# Reading a nanobody's interface with a plant quinone reductase

The target was NAD(P)H dehydrogenase (quinone) from Phaseoleae: MAVKIYIVYYSMYGHIEKLAKKVQEGVNSVEGAEATLWQVPETLPSEELAKLRALPKSIVPIIHPNQLPEADSFIFGFPTRFGMMAAQFKAFLDSTEELCKTQRLAGKSAGIITSTSSQGGGQETTVLTAITPLAHHGMIFVPFGIRFAYSNEFGNVKEVKGGSPYGAGTYAEREGPTSIESMHAFDHGYYFANITKQLKEATA

The starting nanobody was: EVQLQASGGGLVQAGGSLRLSCAASRSISSMDRMGWYRQAPGKQRELVASIARKDYTLYPDSVKGRFAISRDNAENTVYLQMNSLKPEDTAVYYCNTIVNFFESFWGQGTQVTVSS

In silico complex, binder last:
Amino acid sequence: MAVKIYIVYYSMYGHIEKLAKKVQEGVNSVEGAEATLWQVPETLPSEELAKLRALPKSIVPIIHPNQLPEADSFIFGFPTRFGMMAAQFKAFLDSTEELCKTQRLAGKSAGIITSTSSQGGGQETTVLTAITPLAHHGMIFVPFGIRFAYSNEFGNVKEVKGGSPYGAGTYAEREGPTSIESMHAFDHGYYFANITKQLKEATA
Amino acid sequence: EVQLQASGGGLVQAGGSLRLSCAASRSISSMDRMGWYRQAPGKQRELVASIARKDYTLYPDSVKGRFAISRDNAENTVYLQMNSLKPEDTAVYYCNTIVNFFESFWGQGTQVTVSS
């Protein structure tokens, strides 16, 4: 039976959604793994979204917290705001209080993908601060690592690019993920799916 | 260890085509990803095409629709078909493979020069 991975994200301008789709391709390239995309609910009223020029929500389904136990593992995705996750994703995590009290997600693994609008804009601190709710749920954080970078572009200090050893990422000031960012997102999904398979086999 | 031998570069007129080959010393069916990169003088090395398991391919917008990556498992060879070449495609082209998630191997480059 294929391992089930839920990619759960918030995306206001499409950057995280494009990155999440590349992660999905990476997961789906692994025999015996499959990824489903989910969006979290919006928290802002429609007139505020119009002022912000937010994109309409895509046709990707909205997740309810009680669906989280269906998956073997997760990739969570959100923009950076002030070095932390976007409020919409935090609100979704707040809605998981009953799951946390009952530890229904304990032992499941989770990875994180992010976007940021500037160099030094907090892509690493955003992941690090997002680990704390994972710890409260008893989940296992799975990083991307540096061994999955295909080239010295990951460590190249002369070029601005999204992503870190904590997970794939993209800069939101561009039309979309660069080819390197997209490759890193694919590989993050590929690696994460293999880790999920190994963990599920060990507990079977 | 994987040895990669890239070939097929050369001088070509704008609008022309070239086919690059990357022969591997081991079975390419066991490799996680194979790809082509290029580096123009004074530029960073950039991805041009990649092919992963189940033949998932990735192309940057600058070459999408003009370049195609493929592989022949029986010949242990990955190809890059380059059509509608432009002077800005002039670069040294490198092939690369990833095995076991993290072991990266690179071929020596092959020069592609596109004249106007």
């Amino acid at each position: 039976m294929a391992v089930k991975i839920y990619i759960v994200y918030y995306s206001m301008y499409g950057h995280i959604e494009k990155l999440a789709k590349k992660v999905q391709e990476g997961v789906n390239s692994v025999e015996g793994a499959e990824a489903t995309l989910w969006q979290v609910p919006e928290t802002l009223p429609s007139e505020e979204l119009a002022k912000l020029r937010a994109l309409p929500k895509s046709i990707v389904p909205i997740i309810h917290p009680n669906q989280l136990p269906e998956a073997d593992s997760f990739i969570f995705g959100f923009p950076t705001r002030f070095g932390m996750m976007a409020a919409q994703f935090k609100a979704f995590l707040d809605s998981t209080e009953e799951l946390c009290k009952t530890q229904r997600l304990a032992g499941k693994s989770a990875g994180i993908i992010t976007s940021t609008s500037s160099q030094g804009g907090g892509q690493e601190t955003t992941v690090l601060t997002a680990i704390t709710p994972l710890a409260h749920h008893g989940m296992i954080f799975v990083p991307f690592g540096i061994r999955f970078a295909y080239s010295n572009e990951f460590g190249n200090v002369k070029e601005v690019k999204g992503g870190s050893p904590y997970g794939a990422g993209t800069y939101a000031e561009r039309e979309g993920p660069t080819s390197i960012e997209s490759m890193h997102a694919f590989d993050h999904g590929y690696y994460f799916a293999n880790i999920t398979k190994q963990l599920k086999e060990a507990t079977a | 260890e994987v040895q990669l031998q890239a070939s097929g570069g050369g001088l070509v007129q704008a609008g022309g085509s070239l086919r690059l080959s990357c022969a591997a010393s081991r079975s390419i069916s066991s490799m996680d990803r194979m790809g082509w990169y290029r580096q123009a003088p004074g530029k960073q090395r950039e991805l041009v095409a990649s092919i992963a398991r189940k033949d998932y391919t990735l192309y940057p917008d600058s070459v999408k629709g003009r370049f195609a990556i493929s592989r022949d498992n029986a010949e242990n060879t990955v190809y890059l078909q380059m059509n509608s070449l432009k002077p800005e495609d002039t670069a040294v082209y490198y092939c690369n493979t990833i095995v076991n998630f993290f072991e990266s191997f690179w071929g020596q480059g092959t020069q592609v020069t596109v004249s106007s």

The site combined a helical face of the target, including Met183, Phe186, Asp187 and Tyr190, with a loop around Arg147 and Phe148. Initially, the nanobody's CDR1 met target Asp187 and Tyr190, CDR2 lay along the helices, and CDR3 reached toward the loop.

All structures and outcomes here came from prediction, and real binding may differ. Numbering is sequential along each chain, not by an antibody scheme. Each mutant altered the baseline, the best nanobody so far.

## CDR2 on the helical face

The p.Lys54Leu/p.Leu58Lys mutant scored below the starting design, and no reliable binding mode emerged. Lys54 had formed a salt bridge with target Glu31, while Leu58 had rested on target Ser182 and Met183. The swap plausibly removed a useful charge and put another on a greasy surface.

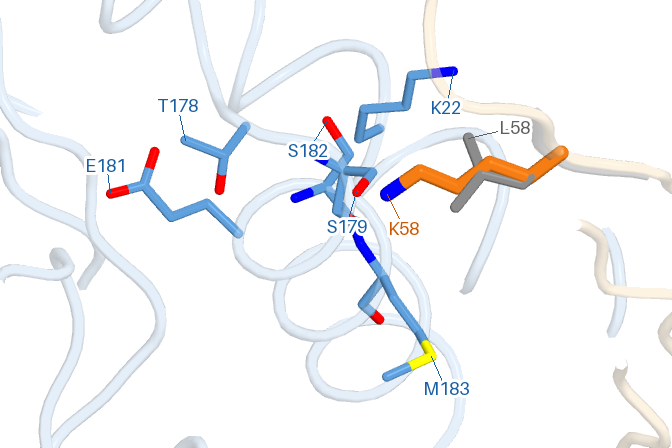
The p.Leu58Lys mutation overlaid on the earlier pose near target Ser182 and Met183, with the old side chain gray, the new orange and target residues blue. Dashes in these pictures mark polar contacts in a single prediction; a bond that most other predictions lack is treated as absent in the text.

With p.Arg53Met/p.Leu58Phe, the prediction came out far ahead, and this became the baseline. Met53 still lay against target Tyr190, though without arginine's hydrogen bond. Phe58 kept leucine's contacts and also reached target Phe186, suggesting that a ring covered this hydrophobic patch better, although neither mutation was tested alone.

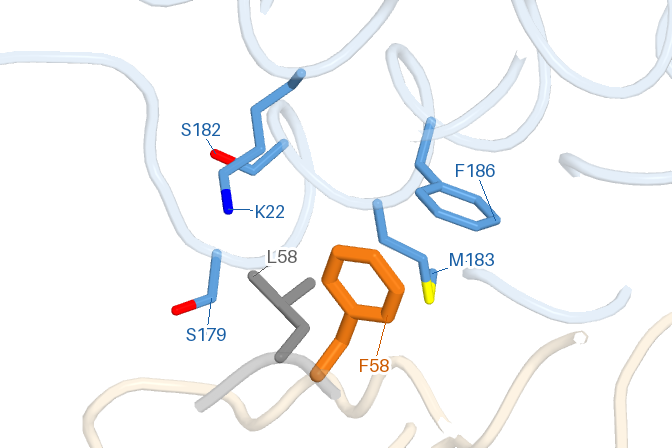
The p.Leu58Phe mutation beside target Ser182, Met183 and Phe186.

## CDR3 between loop and helix

The p.Ile98Val/p.Phe102Ile mutant was expected to reduce affinity. Ile98 had leaned on target Phe148, whereas valine only grazed target Ala149. Phe102 had contacted target Arg147 and Tyr191, with a backbone hydrogen bond to the former; isoleucine held neither. Both smaller side chains probably fell short of their partners.

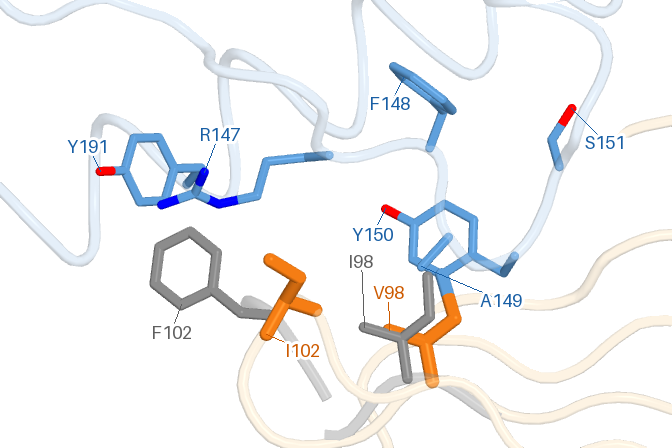
The p.Ile98Val/p.Phe102Ile mutations near target Arg147, Phe148 and Tyr191.

Next, p.Lys54Thr/p.Phe101Ile/p.Phe102His scored far below the baseline and could not be placed with confidence. Lys54 had touched target Ser29, and Phe101 had spanned target Phe148, Tyr190, Tyr191 and Asn194. Replacing both neighboring CDR3 phenylalanines may have removed too much hydrophobic surface.

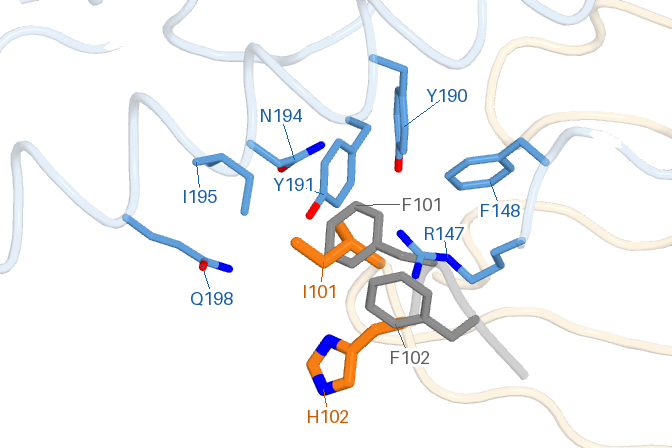
The p.Phe101Ile and p.Phe102His mutations near target Arg147, Tyr190 and Tyr191.

The prediction put p.Met53Arg/p.Ile98Val/p.Val99Arg behind. Arg53 regained its hydrogen bond to target Tyr190, and position 99 made no lasting contact before or after. Both position 98 and nanobody Phe101 lost hold of target Phe148, which may have outweighed the restored bond.

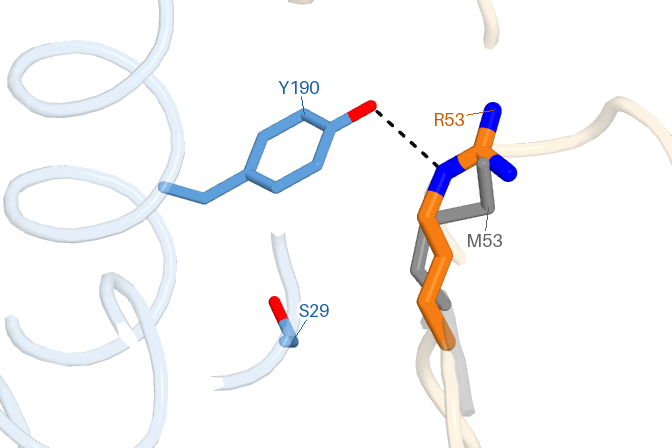
The p.Met53Arg mutation with target Ser29 and Tyr190.

## The CDRs around target Asp187 and Tyr190

The p.Arg33Lys/p.Phe101Leu mutant came out ahead in the prediction and was carried forward. Lys33 preserved the salt bridge to target Asp187 and traded contact with target Met183 for a hydrogen bond to the backbone of target Phe148. Leu101 touched less than phenylalanine had, retaining target Tyr191 and Asn194. Lysine's link between helix and loop was a plausible but unproven source of the gain.

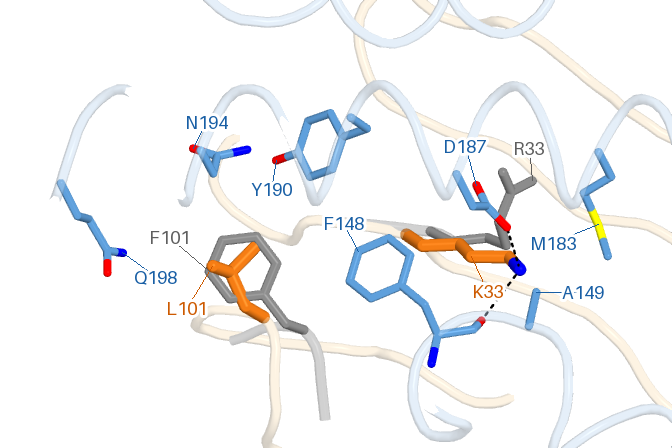
The p.Arg33Lys/p.Phe101Leu mutations near target Phe148, Asp187 and Asn194.

A large drop in predicted affinity followed p.Tyr56Asn/p.Phe102Asp, which gave no dependable pose. Tyr56 had lain against target Glu25 and Phe186, and Phe102 against target Tyr191. Small polar groups probably could not replace these broad rings.

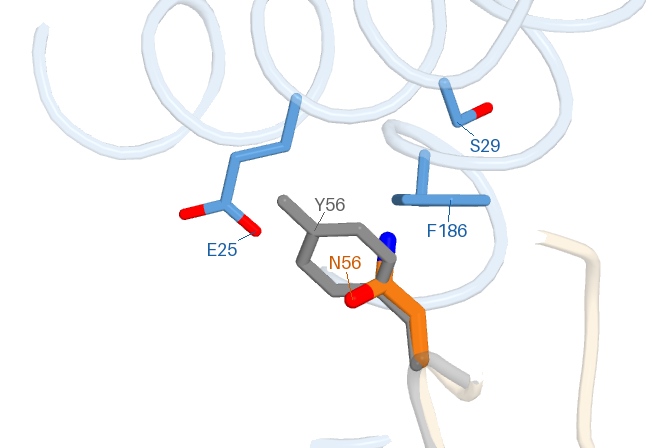
The p.Tyr56Asn mutation overlaid on the earlier pose near target Glu25 and Phe186.

The p.Asp32Trp/p.Lys33Ala/p.Ser104Ala mutant scored far below the baseline, with its placement uncertain. Asp32 had hydrogen-bonded to target Tyr190, while Ser104 had merely brushed target Arg147. Alanine could not keep Lys33's salt bridge, so losing both CDR1 polar anchors seemed the likelier cause.

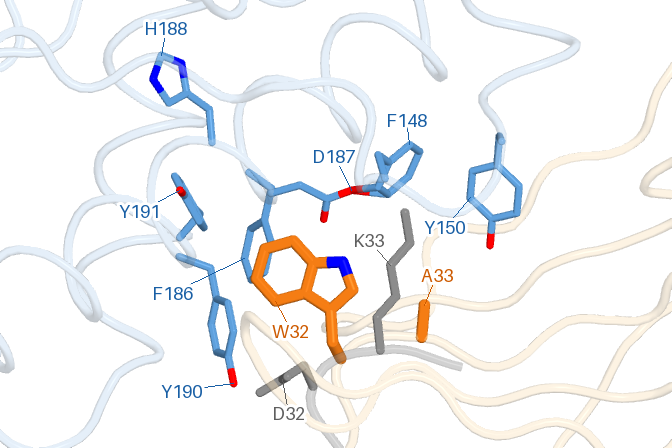
The p.Asp32Trp and p.Lys33Ala mutations near target Phe148, Asp187 and Tyr190.

For p.Asp32Ser/p.Phe58Glu, the result was far behind, again without a trustworthy pose. Serine may have been too short to reach target Tyr190 as aspartate had. Glutamate put a charge where Phe58 had covered target Met183 and Phe186, and burying a charge is usually costly.

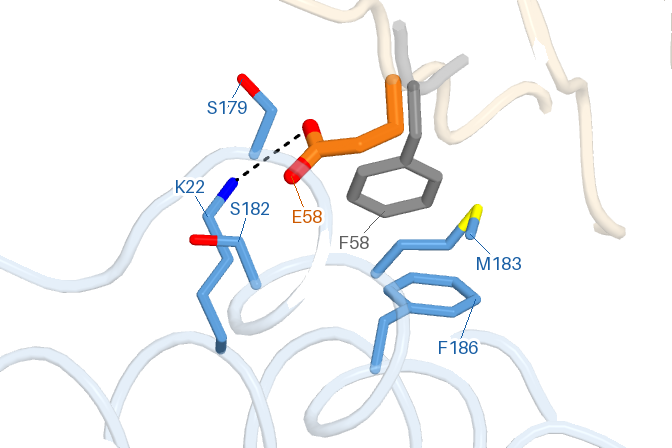
The p.Phe58Glu mutation beside target Ser182, Met183 and Phe186.

The p.Phe58Tyr/p.Leu101Asn mutant was expected to reduce affinity greatly. Tyr58 kept target Met183 but left Ser182 and Phe186 for Ser179 and Ile180, and nanobody Tyr59 lost its backbone hydrogen bond to target Ser179. Asn101 kept leucine's partners and added a hydrogen bond to the backbone of target Tyr191. Extra polarity apparently suited one or both positions poorly.

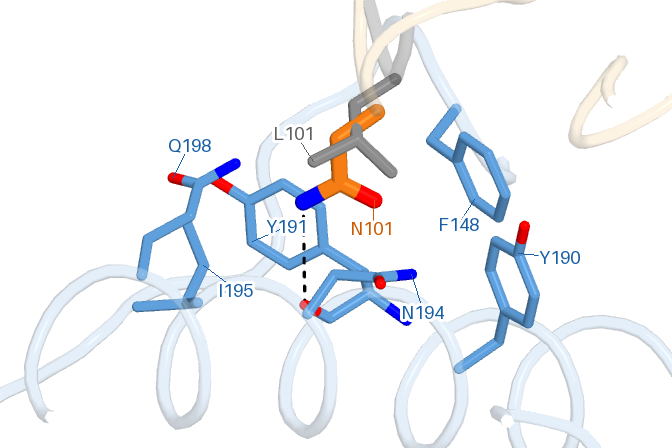
The p.Leu101Asn mutation near target Tyr191 and Asn194.

With p.Asp32Gly/p.Ser50Gly, the mutant fell far behind and had no convincing pose. Ser50 had only skimmed target Met183, but Asp32 had engaged target Phe148 and Tyr190. Glycine removed these side chains and may also have made the loops more flexible.

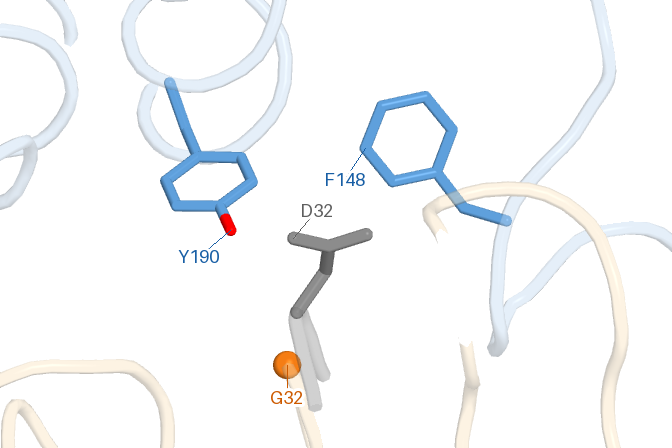
The p.Asp32Gly mutation with target Phe148 and Tyr190.

The p.Ala52Val/p.Lys54Gln/p.Leu101His mutant scored well below the baseline, a large setback. Val52 added target Tyr190 to alanine's contact with Phe186, and His101 gained a hydrogen bond to target Gln198. However, Gln54 let go of target Ser29, and nanobody Tyr56, Phe58 and Tyr59 each lost a contact. The bulkier valine may have nudged CDR2 out of place.

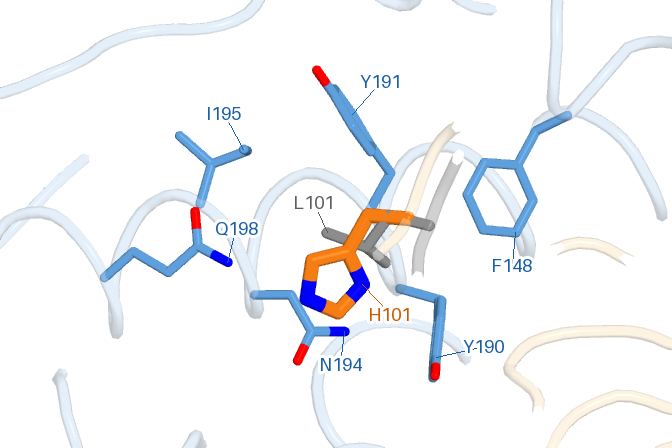
The p.Leu101His mutation near target Tyr191, Asn194 and Gln198.

## The two ends of the helical face

The p.Met31Phe/p.Ser50Val/p.Phe102Tyr mutant was expected to enhance affinity and became the baseline. Position 31 had no steady partner in either form. Val50 settled onto target Met183, which serine had scarcely reached. Tyr102 retained phenylalanine's contacts and added a hydrogen bond to target Tyr191. Either could have helped, since valine supplied nonpolar surface and tyrosine added a hydroxyl without sacrificing the ring.

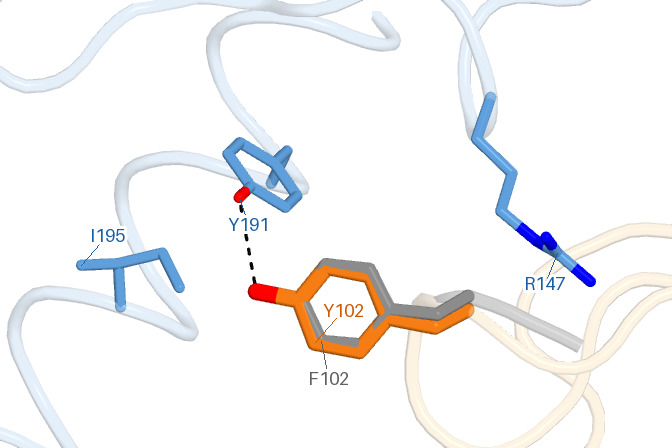
The p.Phe102Tyr mutation with target Arg147, Tyr191 and Ile195.

The prediction placed p.Asp32Trp/p.Phe58Tyr far behind, with the nanobody shifted. Trp32 lay against target Phe148, Asp187 and Tyr190 but lacked aspartate's hydrogen bond. Tyr58 again left target Phe186 for Ile180, and nanobody Tyr102 traded target Tyr191 for Gln198. Added bulk at either position may have displaced the whole interface.

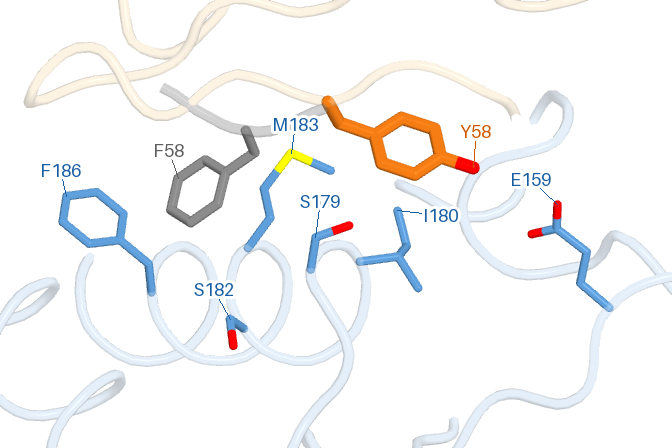
The p.Phe58Tyr mutation near target Ile180, Met183 and Phe186.

The p.Tyr56Asp/p.Tyr59His/p.Tyr102Asn mutant scored far below the baseline, leaving the pose unresolved. Asp56 replaced a ring with a negative charge near target Glu25, inviting repulsion, and Asn102 lacked the ring that had met target Tyr191. Tyr59 had bonded to target Ser179 through its backbone, so histidine's effect was harder to judge.

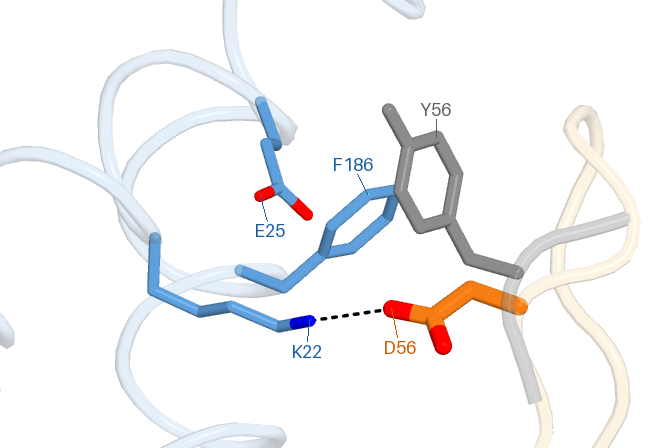
The p.Tyr56Asp mutation near target Lys22, Glu25 and Phe186.

Predicted affinity dropped sharply with p.Met53Phe/p.Leu101Glu, and no credible pose was found. Flexible Met53 had touched target Ser29 and Tyr190, where a rigid ring may have fitted poorly. Glu101 introduced a charge where leucine had nestled against target Tyr190, Tyr191 and Asn194.

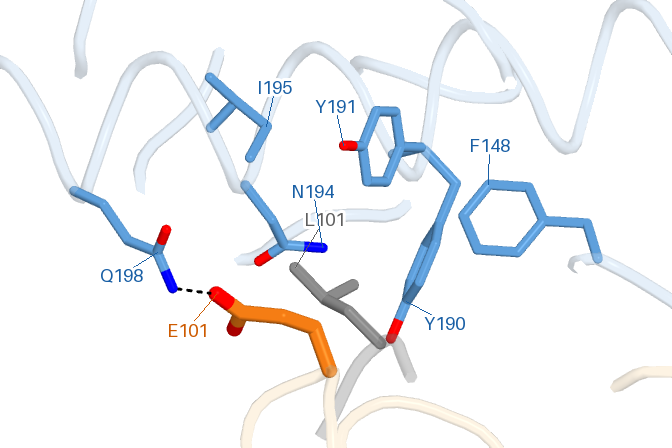
The p.Leu101Glu mutation near target Tyr190, Tyr191 and Asn194.

## The whole interface

The best design came from the p.Met31Phe/p.Ser50Val/p.Phe102Tyr step and also carried Lys33, Met53, Phe58 and Leu101. It scored far above the start, with a confidently predicted interface.

Its sequence was: EVQLQASGGGLVQAGGSLRLSCAASRSISSFDKMGWYRQAPGKQRELVAVIAMKDYTFYPDSVKGRFAISRDNAENTVYLQMNSLKPEDTAVYYCNTIVNLYESFWGQGTQVTVSS

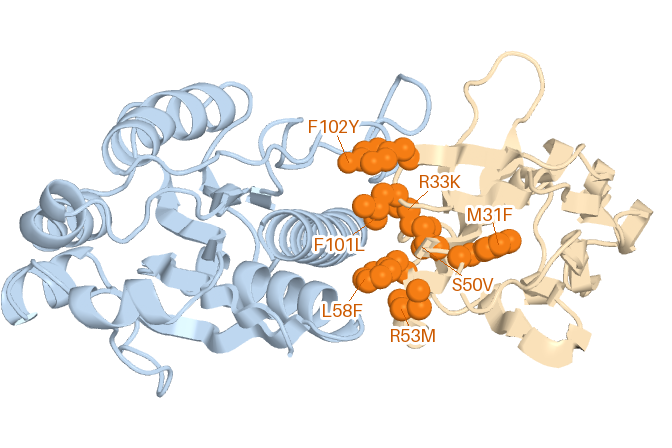
The final complex, with the target pale blue, the nanobody pale orange and side chains that differ from the start as orange spheres.

Because mutations always came in groups, individual preferences remained inferences. The predictions favored hydrophobic cover for target Met183 and Phe186, provided by nanobody Val50, Ala52, Tyr56 and especially Phe58, with Met53 against target Tyr190. In CDR1 they favored Asp32 hydrogen-bonding to target Tyr190 and a positive residue at 33 pairing with target Asp187. In CDR3 they favored Ile98 against target Phe148, leucine or phenylalanine at 101, and tyrosine or phenylalanine at 102 beside target Tyr191.

The changes to avoid, by these predictions, were replacing Asp32 or Lys54, placing a charge or even tyrosine at 58, making 101 polar, and swapping the rings at 56 or 102 for smaller side chains. New hydrogen bonds did not rescue mutants that lost packing elsewhere.